Reshaping a nanobody interface against a streptococcal protein

The starting design was a 125-residue nanobody, modeled with its three CDR loops against a helix, strands and a loop of a cytosolic Streptococcus protein. All structures and binding outcomes here were computed, and none was measured.

Target sequence: MDITNFIPSQRQAMLERFQQVEALGLGAVRIELKVANPVGIIYECYIMSGENYFSDQAVVSFRILYEKDLDRISLDVVDIPGRSSLSNYLQLLEIFEGLQHYLNREFAKVKNT

Starting nanobody: QVQLQESGGGLVQAGGSLRLSCAASGRTISNYVMGWFRQAPGKEREFVAAISRSGSGTKYVDSVKGRFTISRDNSKNTVYLEMNSLKPEDTAVYYCGAIDPFQSSRFRLDNADYWGQGTQVTVSS

Modelled complex:
């Protein structure tokens, strides 16, 4: 299974982790698909305060991308200074690092099938 | 596939109220941003209101702010639009739409991935 089919196959697992973000009061995740071609898949996951879900003012964002040269999924962080507490930021980072580890473990199981 | 069916439209006098419902089937709507849109004769479909997956965030077009309220009940797989203080310019076919973040290349409120059939709202003067 290649990366372009793998990431969509993980839709429910990703959504469960995004629901965890909201359940912990850390915000709501707004997702945008930026790239879905042979170069790789990039999702930008914007963390929004609840009432600002539709605004352009994310609290912080995480980028989930495919690194072709390493054949692995990586996590980038785009911090927006002054919009999140350190405690909230560290909890978000733990959740998204856990998602990255999960995705790479599942991809390793299927990428040569 | 999510299938959407609107209901609750009709004829109402100016100043009146209507409540639209959008019942979903096929899949739960808990994973979708839901929206209401409307299309008047001879005009392009326009955004009316949207609600985040949990219901914690809402957005409205300026012309309906304070008069319309969007809500959702994920346990009933249903989205609502409560329309108060209706005006003749609110006359349109109202559509329910579902926005799937995993199918969209960018977040948008001017389109949806799945659409209902629409329900007519007519406000007489």
């Amino acid at each position: 299974m290649d990366i372009t089919n793998f990431i969509p196959s993980q839709r429910q697992a990703m959504l469960e982790r995004f629901q965890q973000v909201e359940a912990l009061g850390l915000g709501a995740v707004r997702i945008e698909l930026k790239v879905a071609n042979p170069v790789g898949i990039i999702y930008e996951c914007y963390i929004m305060s609840g009432e600002n879900y539709f605004s352009d003012q994310a609290v912080v964002s995480f980028r989930i991308l495919y690194e072709k040269d390493l054949d692995r999924i990586s996590l980038d962080v785009v911090d927006i200074p002054g919009r999140s507490s350190l405690s909230n930021y560290l909890q978000l980072l733990e959740i998204f690092e856990g998602l990255q580890h999960y995705l790479n473990r599942e991809f390793a199981k299927v990428k040569n099938t | 596939q999510v299938q959407l069916q609107e209901s609750g439209g009709g004829l109402v006098q100016a100043g009146g109220s209507l409540r639209l419902s959008c019942a979903a089937s096929g899949r739960t709507i808990s994973n979708y941003v839901m929206g209401w849109f409307r299309q008047a004769p001879g005009k392009e479909r326009e955004f009316v209101a949207a609600i985040s997956r949990s219901g914690s965030g809402t957005k409205y077009v300026d012309s309906v702010k304070g008069r319309f309220t969007i809500s959702r009940d994920n346990s009933k797989n249903t989205v609502y639009l409560e329309m108060n203080s209706l005006k003749p310019e609110d006359t349109a076919v109202y559509y329910c739409g579902a926005i799937d973040p995993f199918q969209s290349s960018r977040f948008r409120l001017d389109n949806a991935d799945y659409w209902g059939q629409g329900t007519q709202v007519t406000v007489s003067s």

Numbering runs sequentially along each chain, without an antibody scheme. In CDR3, D100 formed a salt bridge with target R11, and F102 lay between the target's helix and strands. CDR2 hydrogen-bonded to target E22 and V29, while the binder's V33, A50, K59, F107 and L109 surrounded target F54. Every change below was made in the binder and judged against the reference, the best design up to that point.

Step 1 combined R53W, G57A and P101L. R53 had hydrogen-bonded to the target's V29 backbone, G57 had grazed target G50, Y53 and F54, and P101 had rested on target I31. Predicted affinity was higher, and this became the reference. W53 kept the hydrogen bond and covered target L15, F18 and Q19, A57 met target Y53, and L101 stayed on target I31. F102 gained a backbone hydrogen bond to target Y43. Burying more nonpolar surface probably helped, though no change was tested alone.

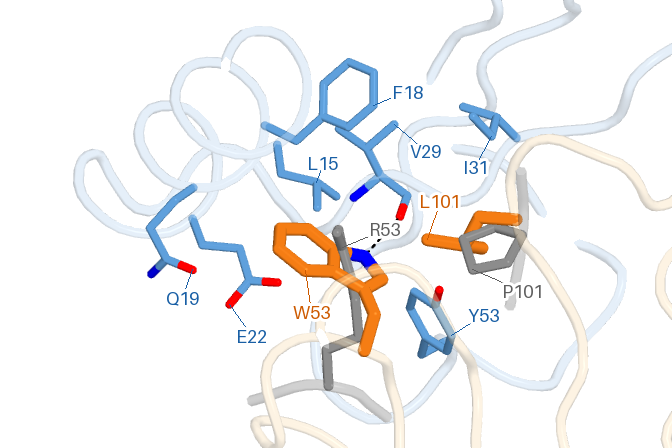
R53W and P101L near target L15, F18, Q19, V29 and I31, with old side chains gray, new ones orange and target residues blue. Each close-up shows one of several predicted models, with close polar atoms joined by dashes; the discussion ignores those that don't recur across predictions.

Step 2 tried S54G, F102L and S105V. S54 had hydrogen-bonded to target E22, F102 had contacted target R11, M14, L15, I31 and Y43, and S105 had skimmed target E32, L33 and K34. The variant came out behind in the prediction. G54 still reached target E22 through its backbone, but L102 lost target M14 and F107 lost target E32, suggesting a looser fit.

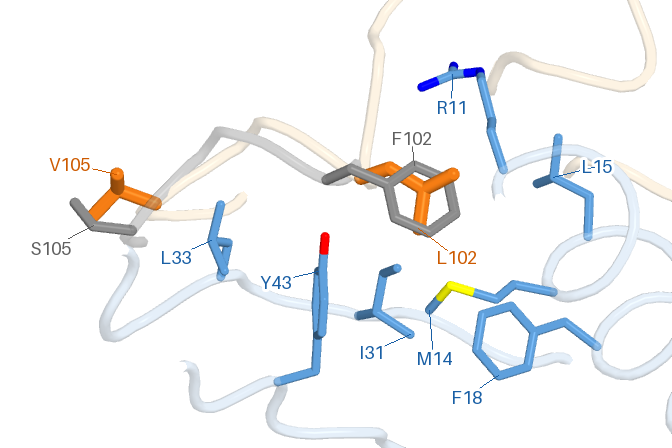
F102L and S105V near target R11, M14, L15, I31 and L33.

Step 3 made A50S, I51L and L101Y. A50 had sat against target F54, I51 had brushed it, and L101 had leaned on target I31. Predicted affinity was much lower. Yet those contacts survived, Y101 added target L15, and N31 gained a hydrogen bond to target R11. The contacts did not explain the result.

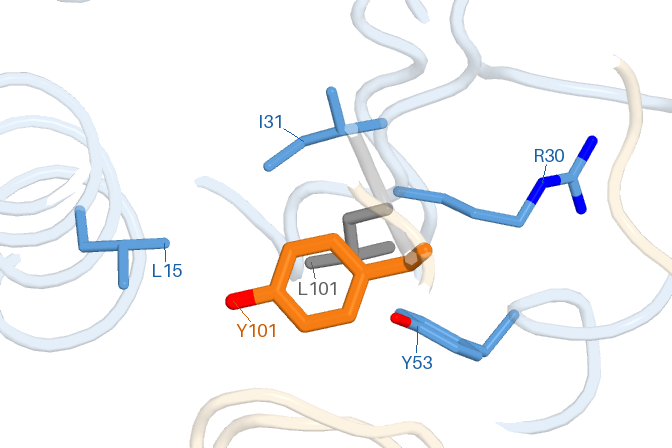
L101Y beside target L15, R30, I31 and Y53.

Step 4 paired N31Y, at a contact with target L15, with K59L, at a contact with target F54. Together they were expected to reduce affinity sharply. The variant could not be placed reliably, so either tyrosine's bulk or the loss of lysine's long chain may have mattered.

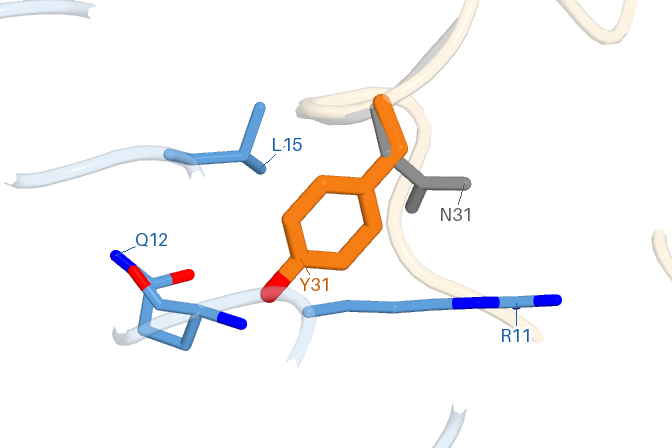
N31Y near target R11, Q12 and L15, overlaid on the reference pose.

Step 5 introduced A57E, L101I and S104G. A57 had touched target Y53, L101 had touched target I31, and S104 had shared a backbone hydrogen bond with target L33. The set was predicted to be very harmful. No dependable binding mode emerged; a charge against the tyrosine or a more flexible CDR3 backbone might have been responsible.

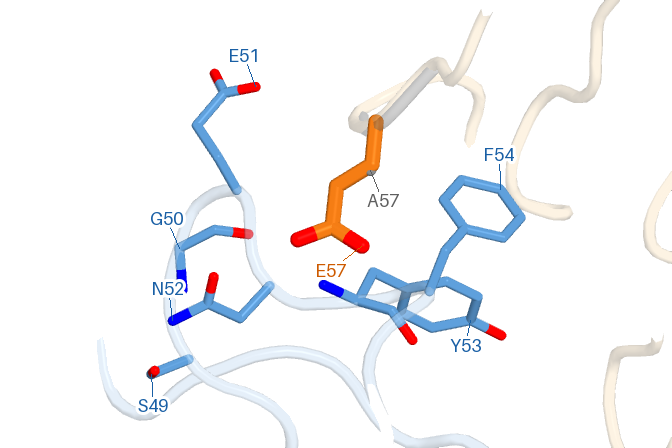
A57E near target G50, Y53 and F54, overlaid on the reference pose.

Step 6 changed a stretch of CDR3 with F102Q, Q103L and S104I. F102 had filled the space between the target's helix and strands, Q103 had grazed target R11 and L33, and S104 had bonded to the latter's backbone. This design fell far behind in the prediction. Its placement was uncertain, but polar glutamine plausibly suited the largely nonpolar pocket poorly.

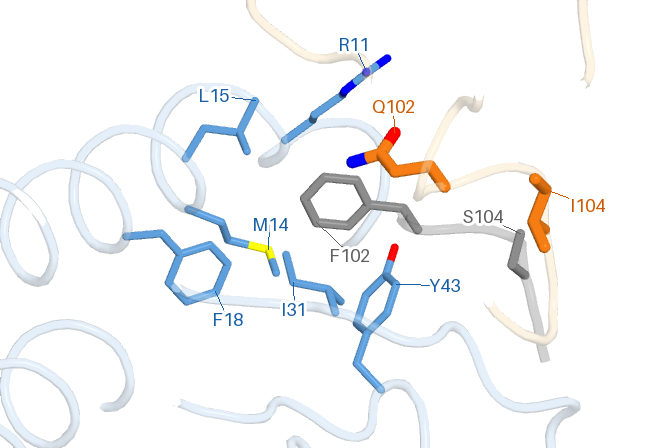
F102Q and S104I, with target R11, M14, L15, I31 and Y43.

Step 7 brought T58R, F102L and L109Q. T58 had lightly touched target F54, L109 had pressed against it, and F102 had occupied its pocket. Predicted affinity was far lower. No trustworthy arrangement was found, though added polarity around target F54 was one possible cause.

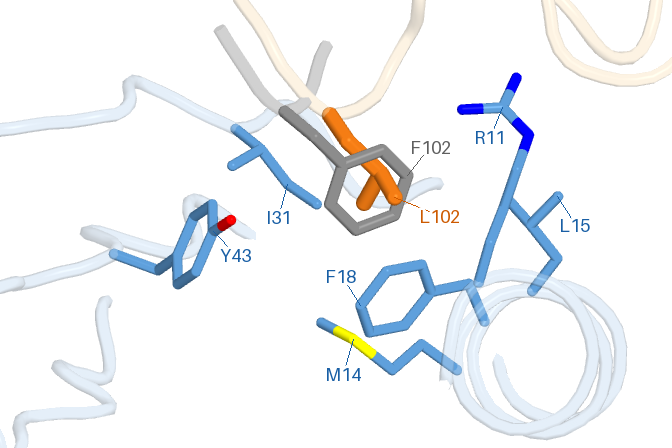
F102L among target R11, M14, L15, F18, I31 and Y43.

Step 8 joined F102L, in the same pocket, with Q103S and R106P. Q103 had skirted target R11 and L33, and R106 had skirted target E32. The changes were expected to reduce affinity greatly. L102 retained only target R11 and I31, S104 lost its bond to target L33, and F107 left target E32. Proline may have bent the loop away from the strand.

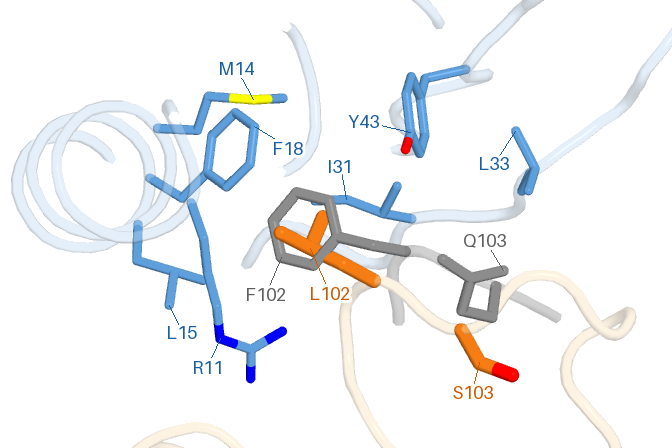
F102L and Q103S near target R11, I31, L33 and Y43.

Step 9 tested L101Y, F102Y and R106Q. L101 and F102 had both contacted target I31, while R106 had only edged toward target E32. The prediction put this variant far behind. Its position remained unresolved; adjacent tyrosines may have crowded the site.

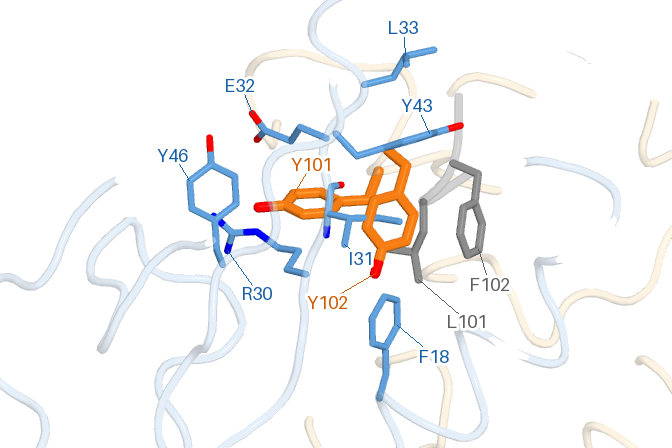
F102Y and L101Y near target F18, I31 and Y43, overlaid on the reference pose.

Step 10 comprised S30G, N31K and A50Q. S30 had brushed target Q12 and L15, N31 had rested on target L15, and A50 on target F54. These were predicted to be strongly harmful. Without a credible complex, the reasons were speculative: lysine could repel target R11, and glutamine might not fit beside target F54.

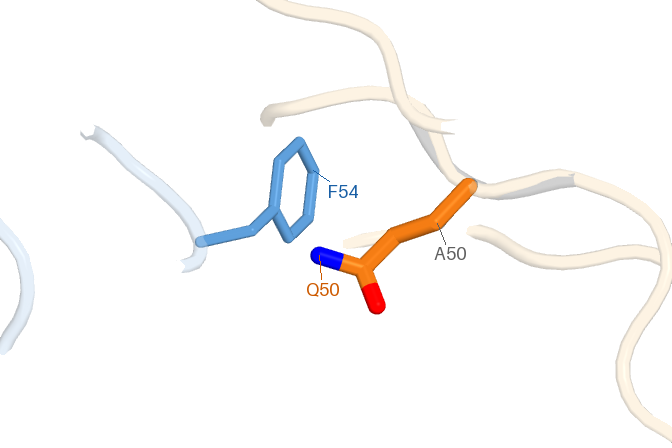
A50Q beside target F54, overlaid on the reference pose.

Step 11 made N31E and L101I, replacing residues that had touched target L15 and I31, respectively. The pair was expected to enhance affinity, and the variant became the reference. E31 formed a salt bridge with target R11, S30 hydrogen-bonded to target Q12, and S52 and A57 reached target F54. These gains apparently outweighed the lighter contact of I101 and the loss of the W53 bond to target V29 and the F107 contact with target E32.

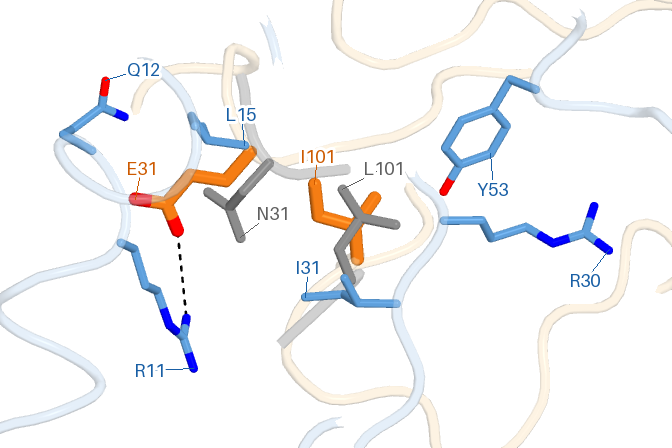
L101I and N31E near target R11, Q12, L15 and I31.

Step 12 applied R27H, D100P and S105A. R27 had sat near the like charge of target R11, D100 had formed a salt bridge with that arginine, and S105 had skimmed target E32, L33 and K34. Predicted affinity was much lower. The model settled on no convincing complex, perhaps because proline removed the charge pair and constrained CDR3.

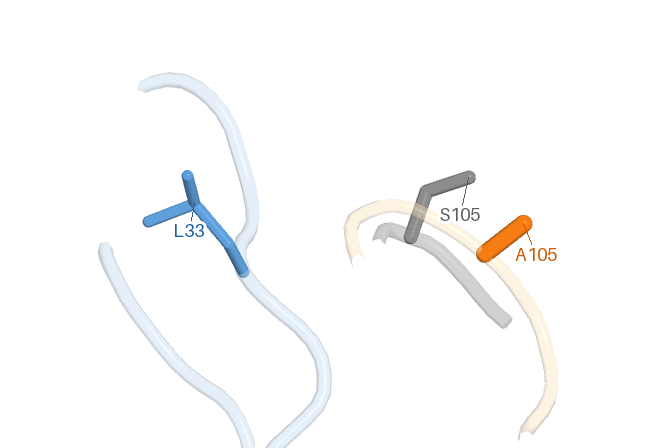
S105A beside target L33.

Step 13 combined E31G, S52P and S105V. E31 had paired with target R11, S52 had touched target Y53 and F54, and S105 had lain loosely along the target strand. The result was far behind in the prediction. G31 kept only a backbone hydrogen bond to target R11, S30 lost target Q12, and the binder's V33 and W53 lost target Y53. W53 regained target V29 and CDR3 recovered target I31 and E32, apparently without compensating.

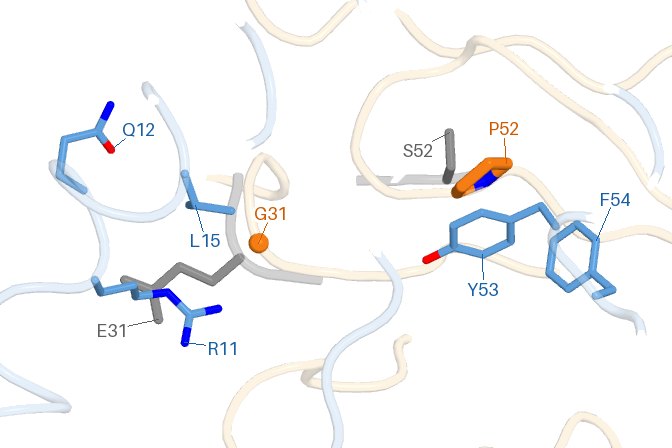
E31G and S52P near target R11, Q12, Y53 and F54.

Step 14 placed A50K and S52R where small side chains had met target F54 and, for S52, target Y53. The pair was predicted to be very harmful. The binding geometry was unclear, but long, charged side chains probably had little room against these rings.

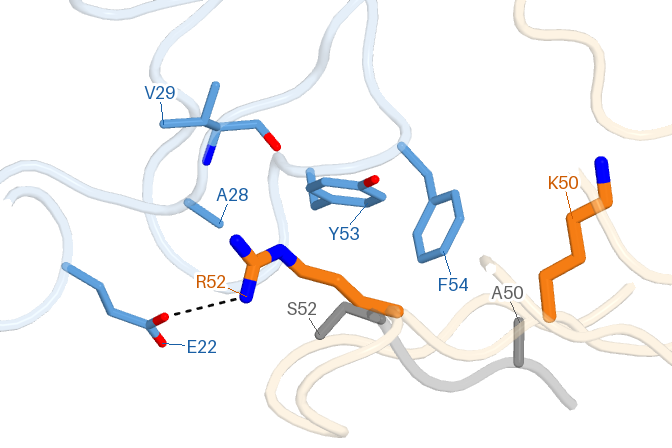
S52R and A50K near target E22, V29, Y53 and F54.

Step 15 introduced E31L, I101L and F102L. E31 had formed its salt bridge with target R11, I101 had grazed target L15, I31 and Y53, and F102 had filled the pocket, by then reaching target F18 too. The variant came out ahead in the prediction and became the reference. L31 covered target L15 and F18, which L102 no longer reached. L102 held target R11, M14, I31 and the bond to target Y43, L101 settled on target I31, and W53 regained its bond to target V29. Since F102L had also appeared in three losing variants, its value probably depended on its partners, with L31 perhaps covering the vacated surface.

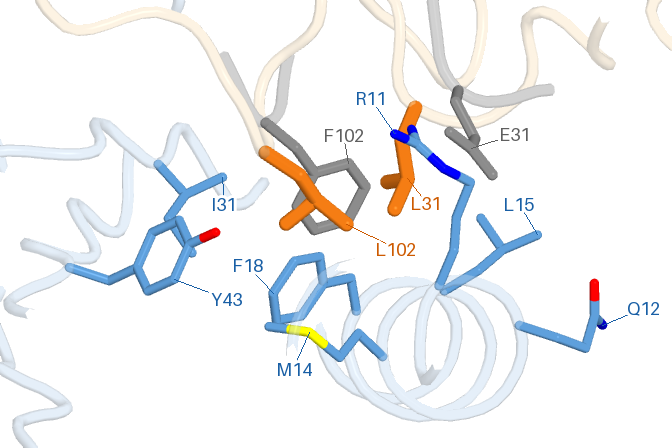
F102L and E31L near target R11, M14, L15, F18 and I31.

Step 16 tried L101P, S105P and L109K. L101 had rested on target I31, S105 had skimmed the target strand, and L109 had contacted target F54. They were expected to reduce affinity substantially. P101 kept its contact, but K109 found no stable partner, and the backbone bonds from S104 and F107 to target L33 and E32 disappeared. New contacts with target P8 and R11 apparently could not offset this.

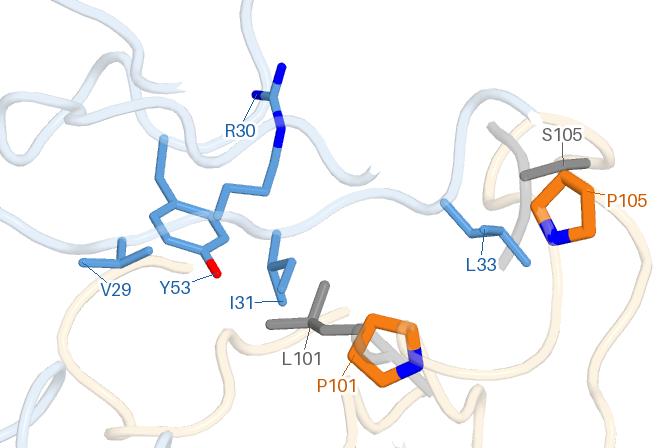
L101P and S105P near target R30, I31 and L33.

Step 17 made L101P, Q103L and L109P. L101 had touched target I31, Q103 had grazed target P8, R11 and L33, and L109 had met target F54. Predicted affinity was far lower. Both prolines retained the old contacts and L103 leaned on target P8, but F107 lost its backbone bond to target E32. Loop strain was possible, though the contacts explained little of so large a drop.

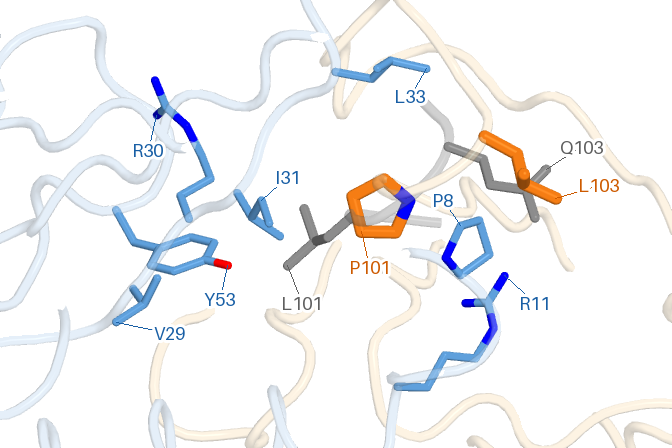
L101P and Q103L near target P8, R11, I31 and L33.

The best design was therefore that of step 15, carrying N31L, R53W, G57A, P101L and F102L. It came out far ahead of the start in the prediction, with a confidently modeled interface.

Final nanobody: QVQLQESGGGLVQAGGSLRLSCAASGRTISLYVMGWFRQAPGKEREFVAAISWSGSATKYVDSVKGRFTISRDNSKNTVYLEMNSLKPEDTAVYYCGAIDLLQSSRFRLDNADYWGQGTQVTVSS

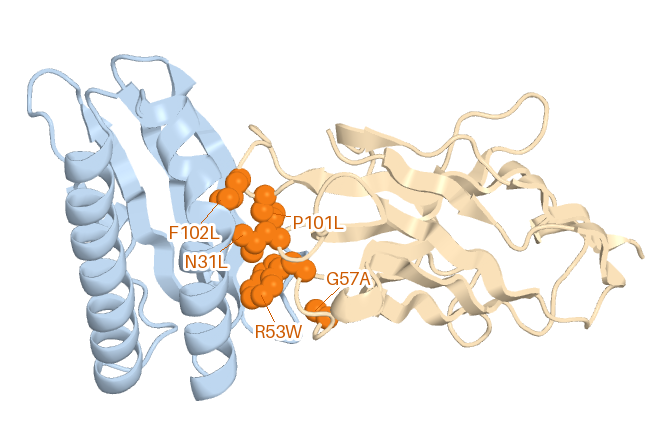
The final complex, with the target pale blue, the binder pale orange and side chains differing from the start as orange spheres.

For this target, the predictions favored nonpolar cover over its L15 and F18, supplied by tryptophan at binder position 53 and leucine at 31; glutamate at 31 offered an alternative by pairing with target R11. They favored leucines at binder positions 101 and 102 against target I31, although leucine at 102 came out ahead only alongside L31. Around target Y53 and F54, they favored small residues at binder positions 50, 52 and 57, backed by V33, K59, F107 and L109.

The favored polar contacts linked binder D100 to target R11, S54 and S56 to target E22, and the backbones of S104 and F107 to target L33 and E32. The predictions disfavored combinations that put bulky polar or charged residues beside the target's aromatic loop, tyrosine at binder position 101, or new prolines in CDR3. Because changes always came in groups, these preferences remained inferences about individual positions.